# Side-chain swaps in a minibinder against HPr

Target, the phosphocarrier protein HPr from Planctomycetota: MSAAIQHCVVVVKNPEGLHMRPADKLVRTAASFQCQIELERAGQVADCRSILSLLTLAATQGSELILRAQGPDADQAVQAISHLFESQFDEPSAAPG

Starting design, a 63-residue minibinder: MLPNLDKKEFEETKARVPKSVAREFKMVRKAHIESGDEKQLRELEAVFENYVKDYRLYLKEQQ

Computed backbone of the complex, before any changes:
């Protein structure tokens, strides 16, 4: 029995990318789980508990990231964080046209 | 001995960024200075500067 490692691909859909507001919401969401949660972009890894680490990814709209979670609630963390990416972090300016 | 992070810390305090973010910046910056990672240091400082600008815009939107 290993620590549950869950991963999936998420896509930044926000027109302004993974900037301060989405990053802050991501950090707050990650903090509610007890697992280690990371995002990787082009080989660069960020801890989802560190807003500066997330911002350093410089993920723009369309960026594909690998979301990894390891721990007792990794499934729930992956689901919650994937939903944030899909809902564009609930930003009202995210319109396709 | 002078505080090695005081210049940027004073500016960020006056910009009223969240204290937890300012503390994180100071800790990570110090680690990069001590390890001599100048490229990472410059990248971190640029990221933080953009964060400060974004935070100021966020505060204005709440008014």
């Amino acid at each position: 029995m290993s620590a549950a490692i869950q991963h999936c691909v998420v896509v930044v859909k926000n027109p302004e990318g993974l900037h301060m507001r989405p990053a802050d919401k991501l950090v707050r969401t990650a903090a509610s789980f007890q697992c280690q949660i990371e995002l990787e972009r082009a080989g660069q890894v960020a801890d989802c508990r560190s807003i500066l680490s997330l911002l350093t990814l410089a993920a723009t709209q369309g960026s594909e990231l690998i979301l990894r979670a390891q721990g007792p609630d990794a499934d729930q963390a992956v689901q919650a964080i994937s939903h944030l990416f899909e809902s564009q972090f609930d930003e009202p300016s995210a319109a396709p046209g | 001995m002078l505080p090695n992070l005081d210049k940027k810390e004073f500016e960020e305090t006056k910009a009223r960024v969240p204290k937890s973010v300012a503390r994180e910046f100071k800790m990570v910056r110090k680690a990069h200075i001590e390890s001599g990672d100048e490229k990472q240091l410059r990248e971190l400082e640029a990221v933080f500067e953009n964060y400060v600008k974004d935070y100021r815009l966020y505060l204005k939107e709440q008014q």

The site on HPr is mostly helical. Target residues Met20, Ile51, Leu52, Leu55 and Thr56 offer a largely hydrophobic surface, accompanied by the polar Arg21 and Ser53 in helices, Gln44 in a strand, and Glu16, His19 and Ser50 in loops. The binder meets it with helices 2 and 3.

All structures and changes in binding described here are computed, not measured. Each trial is built on, and compared with, the best design so far, called the incumbent.

## 1. Val28→Met

Val28→Met, in binder helix 2, is predicted to be beneficial and is carried forward. Valine makes no steady contact with HPr, whereas methionine reaches target Leu52, and binder Phe48 now meets that leucine too. The longer, flexible side chain probably helps enclose it in a hydrophobic cluster.

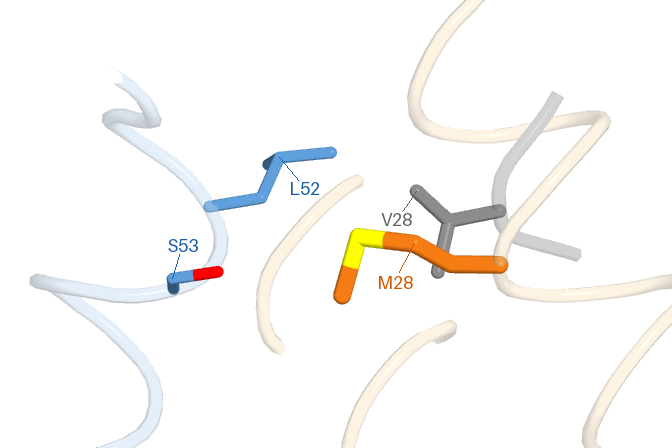
Val28→Met, with the old side chain in gray, the new one in orange, and target Leu52 and Ser53 in blue. Dashes in these pictures mark polar contacts in a single prediction; the text counts only contacts that most of the models share.

## 2. Phe48→Ile

Phe48→Ile, in helix 3, brings a large predicted loss. The phenylalanine rests against target Leu52, and with isoleucine the binder cannot be placed reliably. A shorter, branched side chain may fail to fill the ring's space, despite being hydrophobic.

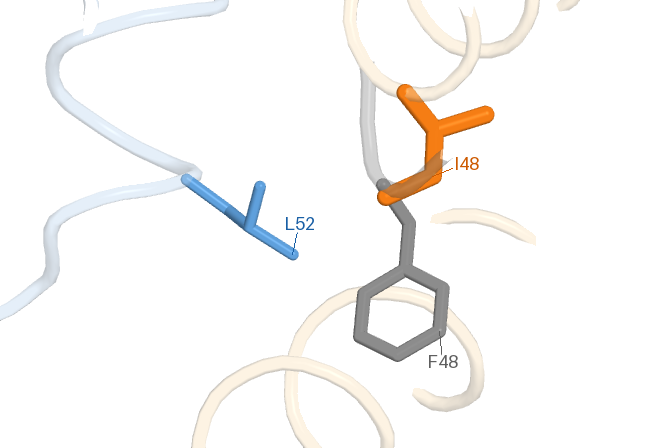
Phe48→Ile beside target Leu52.

## 3. Tyr51→Trp

Tyr51→Trp, also in helix 3, is computed to be highly unfavorable. Tyrosine spans target Met20, Ile51 and Leu55, while the variant has no dependable binding pose. The larger indole is plausibly too bulky for this spot.

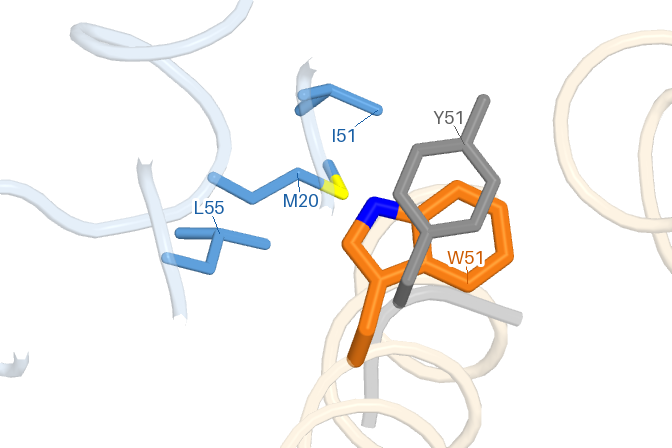
Tyr51→Trp with target Met20, Ile51 and Leu55.

## 4. Glu61→Ile

With Glu61→Ile, near the end of helix 3, predicted affinity decreases. The glutamate, which forms a salt bridge with target Arg21 in the starting design, only grazes it in the incumbent. Isoleucine has no steady target contact, and the lost charge attraction may account for the difference.

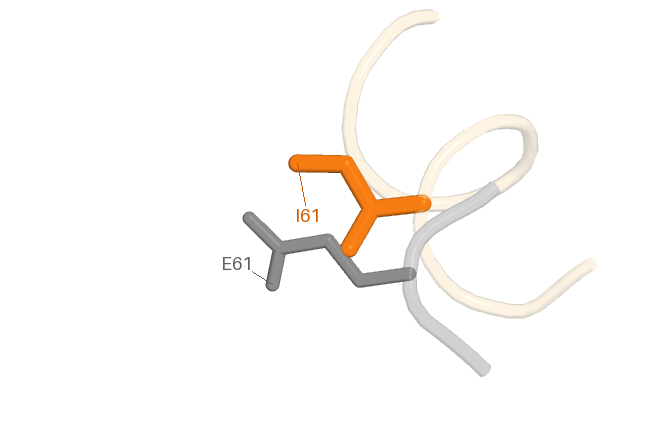
Glu61→Ile, with the old binder laid onto the new pose and no target residue close enough to draw.

## 5. Val21→Met and Glu61→Asp

Val21→Met in helix 2 and Glu61→Asp in helix 3 are together predicted to be strongly deleterious. In the incumbent, binder Val21 sits against target Ile51 and Leu52, and binder Glu61 brushes target Arg21. The variant's placement is uncertain. Methionine might crowd the surface, or aspartate might fall short of the arginine, but the effects cannot be separated.

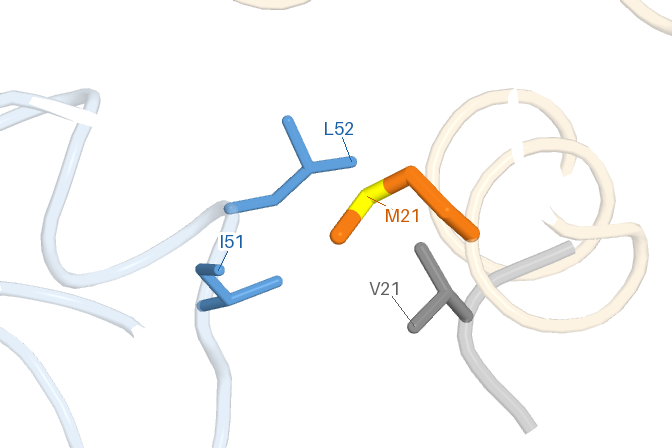
Val21→Met with target Ile51 and Leu52.

## 6. Phe25→Ile

Predicted affinity decreases sharply with Phe25→Ile in helix 2. The ring lies against target Leu52, and without it no convincing complex emerges. As at binder position 48, isoleucine seems a poor substitute for a broad aromatic face.

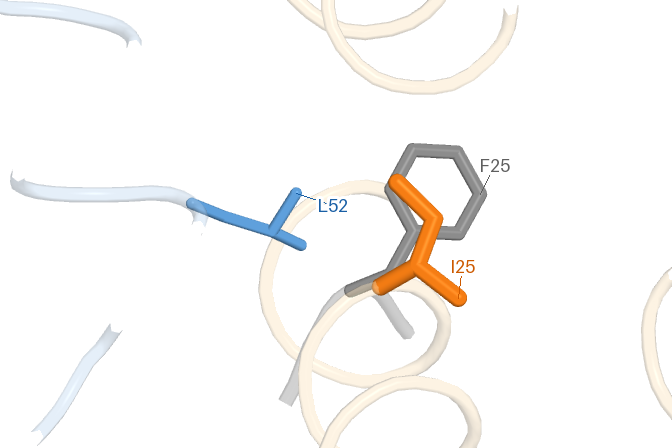
Phe25→Ile next to target Leu52.

## 7. Glu49→Lys

Glu49→Lys, in helix 3, is predicted to be neutral, so the incumbent stays. Neither side chain holds a contact with HPr, which probably explains why reversing the charge matters little.

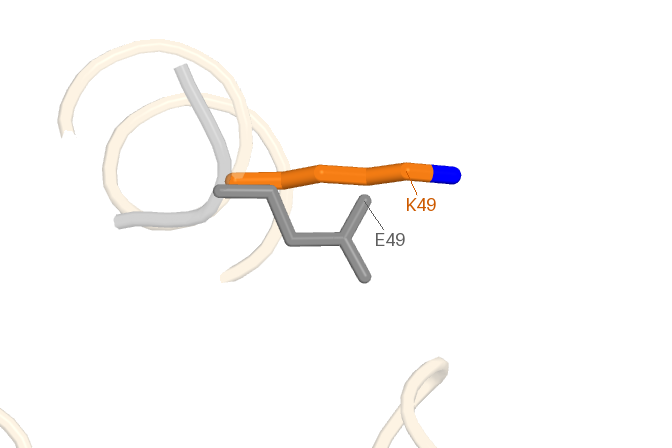
Glu49→Lys, with no target residue near enough to show.

## 8. Asp54→Met

Asp54→Met, in helix 3, gives a large predicted loss. Aspartate lies against target Met20, and methionine touches both Met20 and His19. Elsewhere, binder Glu24 loses its packing against target Ser50. These changes do not clearly explain so large an effect, though position 54 may prefer an acidic group to a hydrophobic one.

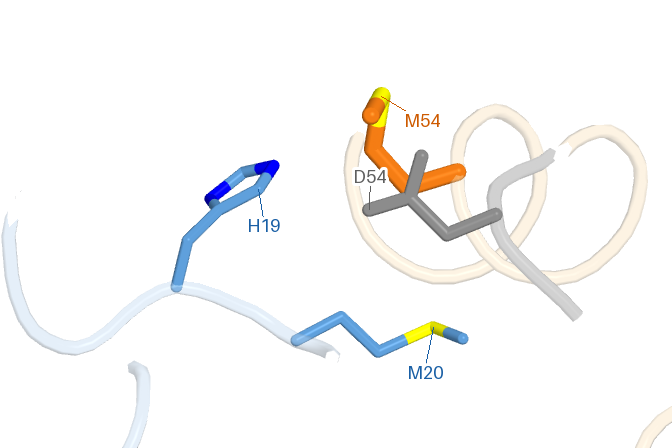
Asp54→Met with target His19 and Met20.

## 9. Glu24→Thr

Glu24→Thr, in helix 2, is computed to be very unfavorable. Glutamate lies against target Ser50 and hydrogen-bonds to it, while the threonine variant cannot be positioned with confidence. Its short, uncharged side chain probably cannot replace the carboxylate as a partner for the serine.

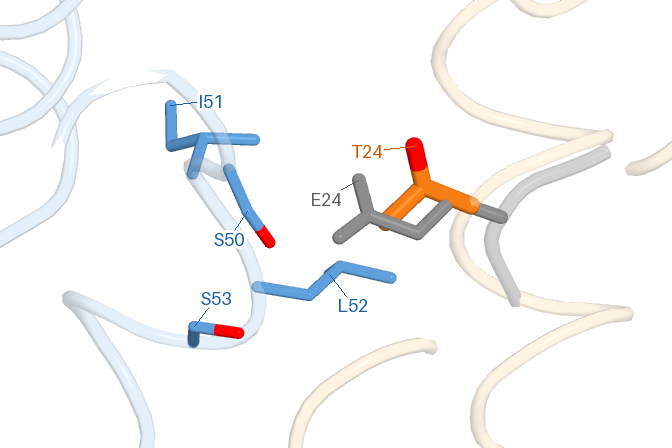
Glu24→Thr, with the variant laid onto the earlier design's pose, near target Ser50, Ile51, Leu52 and Ser53.

## 10. Met1→Ser and Val47→Ala

With Met1→Ser at the binder's N terminus and Val47→Ala in helix 3, predicted affinity increases, and both swaps are kept. Serine lightly touches target Glu16, where methionine has no steady contact. Alanine retains valine's contacts with target Leu55 and Thr56.

Elsewhere, binder Asp54 gains a hydrogen bond to the backbone of target Met20, and binder Val21 loses contact with target Ile51. The smaller alanine may let helix 3 settle differently, but neither swap can be credited alone.

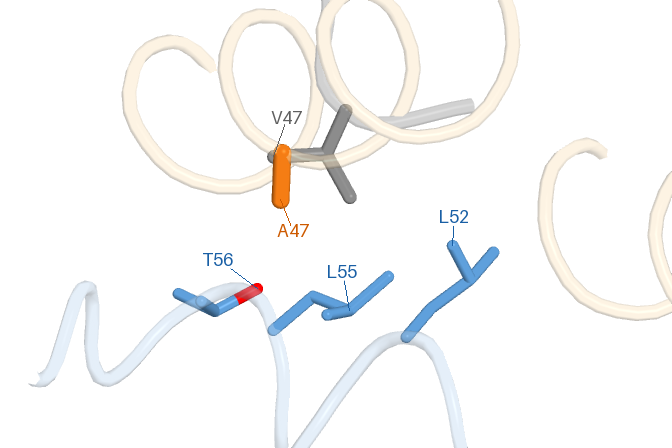
Val47→Ala with target Leu52, Leu55 and Thr56.

## 11. Glu24→Tyr

Glu24→Tyr is predicted to be severely deleterious. The incumbent's glutamate hydrogen-bonds to target Ser50 and also touches target Leu52, but tyrosine yields no trustworthy pose. Although tyrosine can form hydrogen bonds, its bulky, neutral ring is probably ill suited to the carboxylate's place.

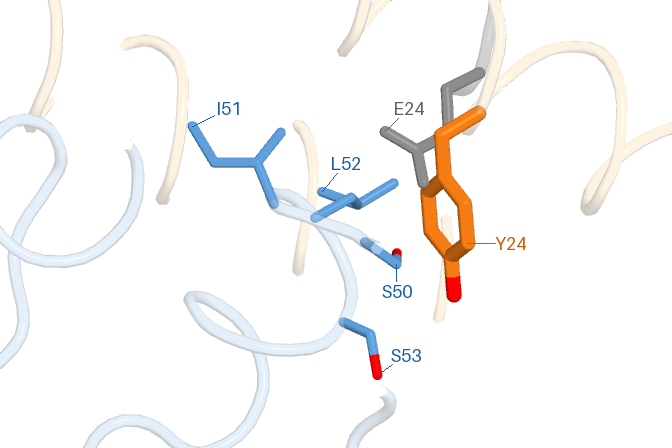
Glu24→Tyr with target Ser50, Ile51, Leu52 and Ser53.

## 12. Glu43→Leu

Glu43→Leu, in helix 3, brings a predicted gain and joins the incumbent. Glutamate only skims target Gln44 and Thr56, whereas leucine packs against Thr56. A nonpolar side chain is likely a better match for the threonine's methyl group.

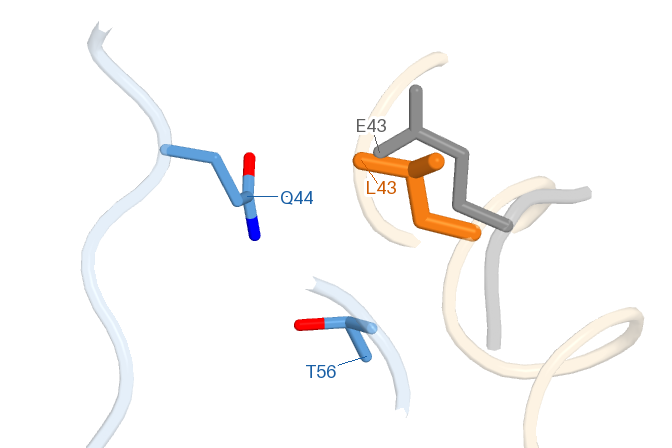
Glu43→Leu beside target Gln44 and Thr56.

## 13. Asp6→Ser

Asp6→Ser leaves predicted affinity essentially unchanged and is not kept. This binder loop position has no lasting contact with HPr as either residue.

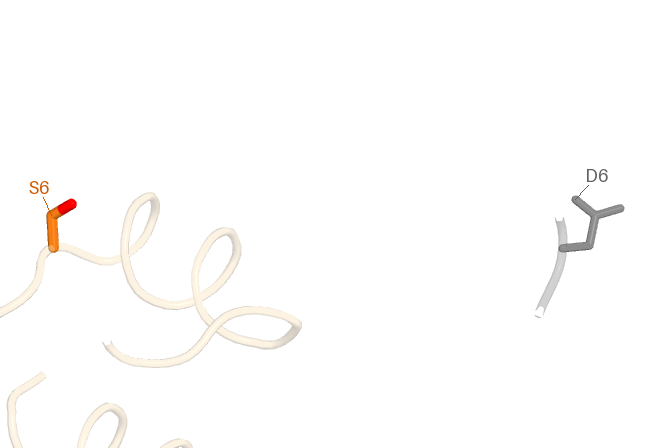
Asp6→Ser, with the old binder superposed on the new pose and no target residue within drawing range.

## 14. Glu24→Asp

Glu24→Asp is computed to be neutral, and glutamate stays. Aspartate gives up the packing against target Ser50 but preserves the hydrogen bond. Set beside threonine and tyrosine, this suggests that the carboxylate matters more than the exact chain length.

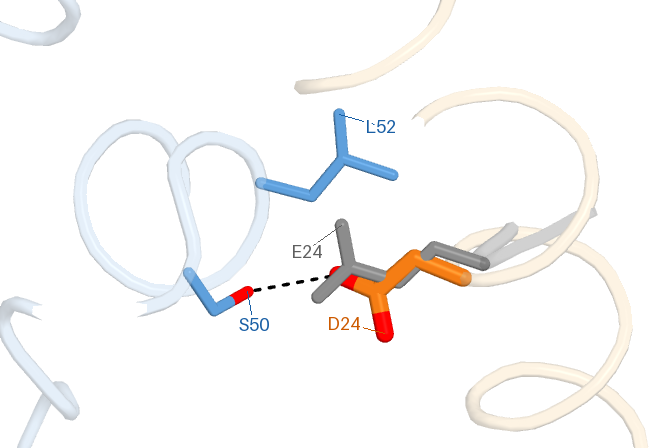
Glu24→Asp with target Ser50 and Leu52.

## 15. Glu24→Ile and Tyr51→Met

Combining Glu24→Ile with Tyr51→Met produces a large predicted loss. The swaps remove both the hydrogen-bond partner of target Ser50 and the ring that covers target Met20, Ile51 and Leu55, and no reliable pose remains. Either could be responsible, since both positions are sensitive to single swaps.

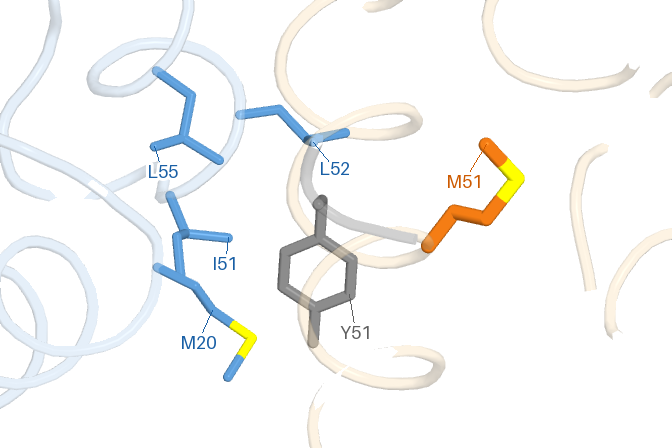
Tyr51→Met, with the variant laid onto the earlier design's pose, among target Met20, Ile51, Leu52 and Leu55.

## 16. Asp54→Glu

Asp54→Glu is predicted to be neutral and is not carried forward. Glutamate keeps both the packing against target Met20 and the hydrogen bond to its backbone, and adds packing and a hydrogen bond with target His19. Methionine also reaches His19, so the shared carboxylate is the likelier reason that glutamate is tolerated. Extra contacts need not mean a predicted gain.

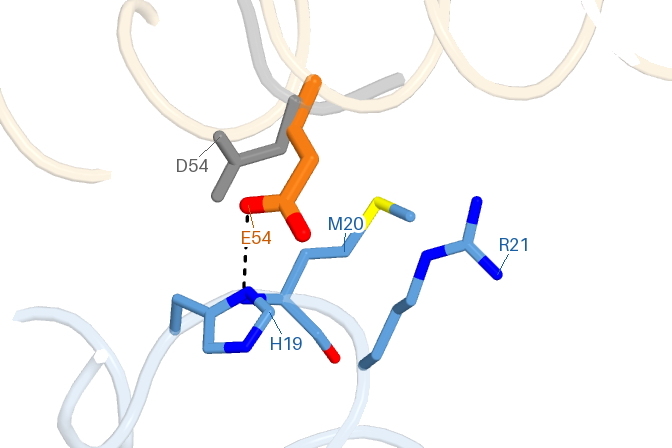
Asp54→Glu with target His19, Met20 and Arg21.

## 17. Arg56→Tyr

Arg56→Tyr, in helix 3, is computed to be favorable and is retained. Neither residue has a steady contact with HPr, so the contacts do not explain the result.

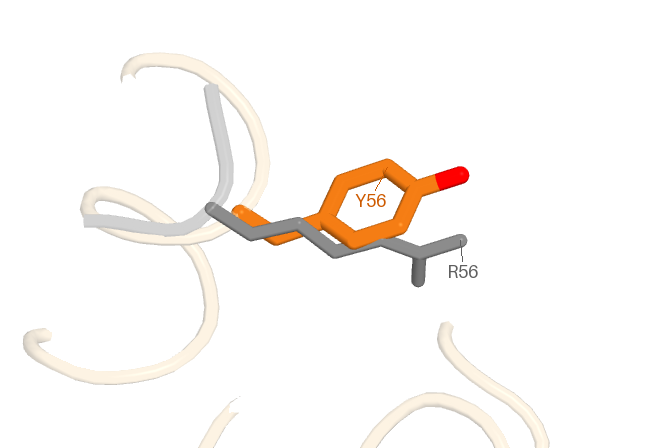
Arg56→Tyr, with no target residue close enough to appear.

## 18. Phe25→Tyr

With Phe25→Tyr, predicted affinity holds about level, and the incumbent stands. Both rings rest on target Leu52, and in the variant the backbone of binder Ser1 gains a hydrogen bond to target Glu16. The contrast with isoleucine suggests that position 25 needs an aromatic ring, with or without a hydroxyl.

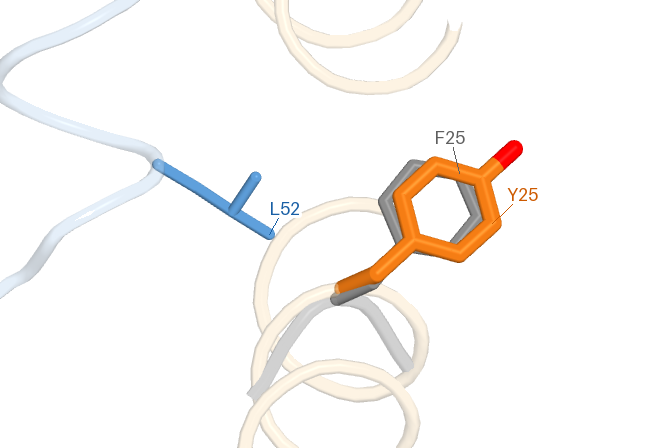
Phe25→Tyr next to target Leu52.

## The final design

The best design is the incumbent from trial 17, carrying Met1→Ser, Val28→Met, Glu43→Leu, Val47→Ala and Arg56→Tyr. It shows a large predicted gain over the start, and its interface is modelled with confidence.

Final sequence: SLPNLDKKEFEETKARVPKSVAREFKMMRKAHIESGDEKQLRLLEAAFENYVKDYYLYLKEQQ

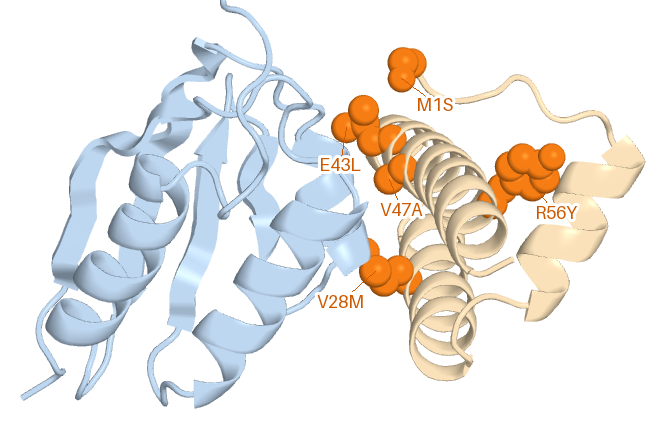
The whole final complex, with the target in pale blue, the binder in pale orange, and side chains that differ from the start as orange spheres.

## What HPr wants from a binder

The predictions favor a hydrophobic cluster around target Leu52, formed by binder Val21, Phe25, Met28, Leu44 and Phe48. They prefer aromatic rings at 25 and 48, and methionine's reach at 28. Binder Tyr51 covers target Met20, Ile51 and Leu55, with binder Tyr55 also against Met20. Facing target Thr56, leucine is preferred to glutamate at binder position 43, and alanine fits at 47, though it is tested only alongside another swap.

Among polar contacts, the predictions favor an acidic residue of either length at binder position 24, for target Ser50, and at 54, for the backbone of target Met20. Binder Glu61 pairs with target Arg21. Binder Gln40 hydrogen-bonds to target Gln44, though no swap tests its worth.

On the same computed evidence, the binder should avoid isoleucine in place of the rings at 25 and 48, tryptophan at 51, and uncharged replacements for the acids at 24, 54 and 61.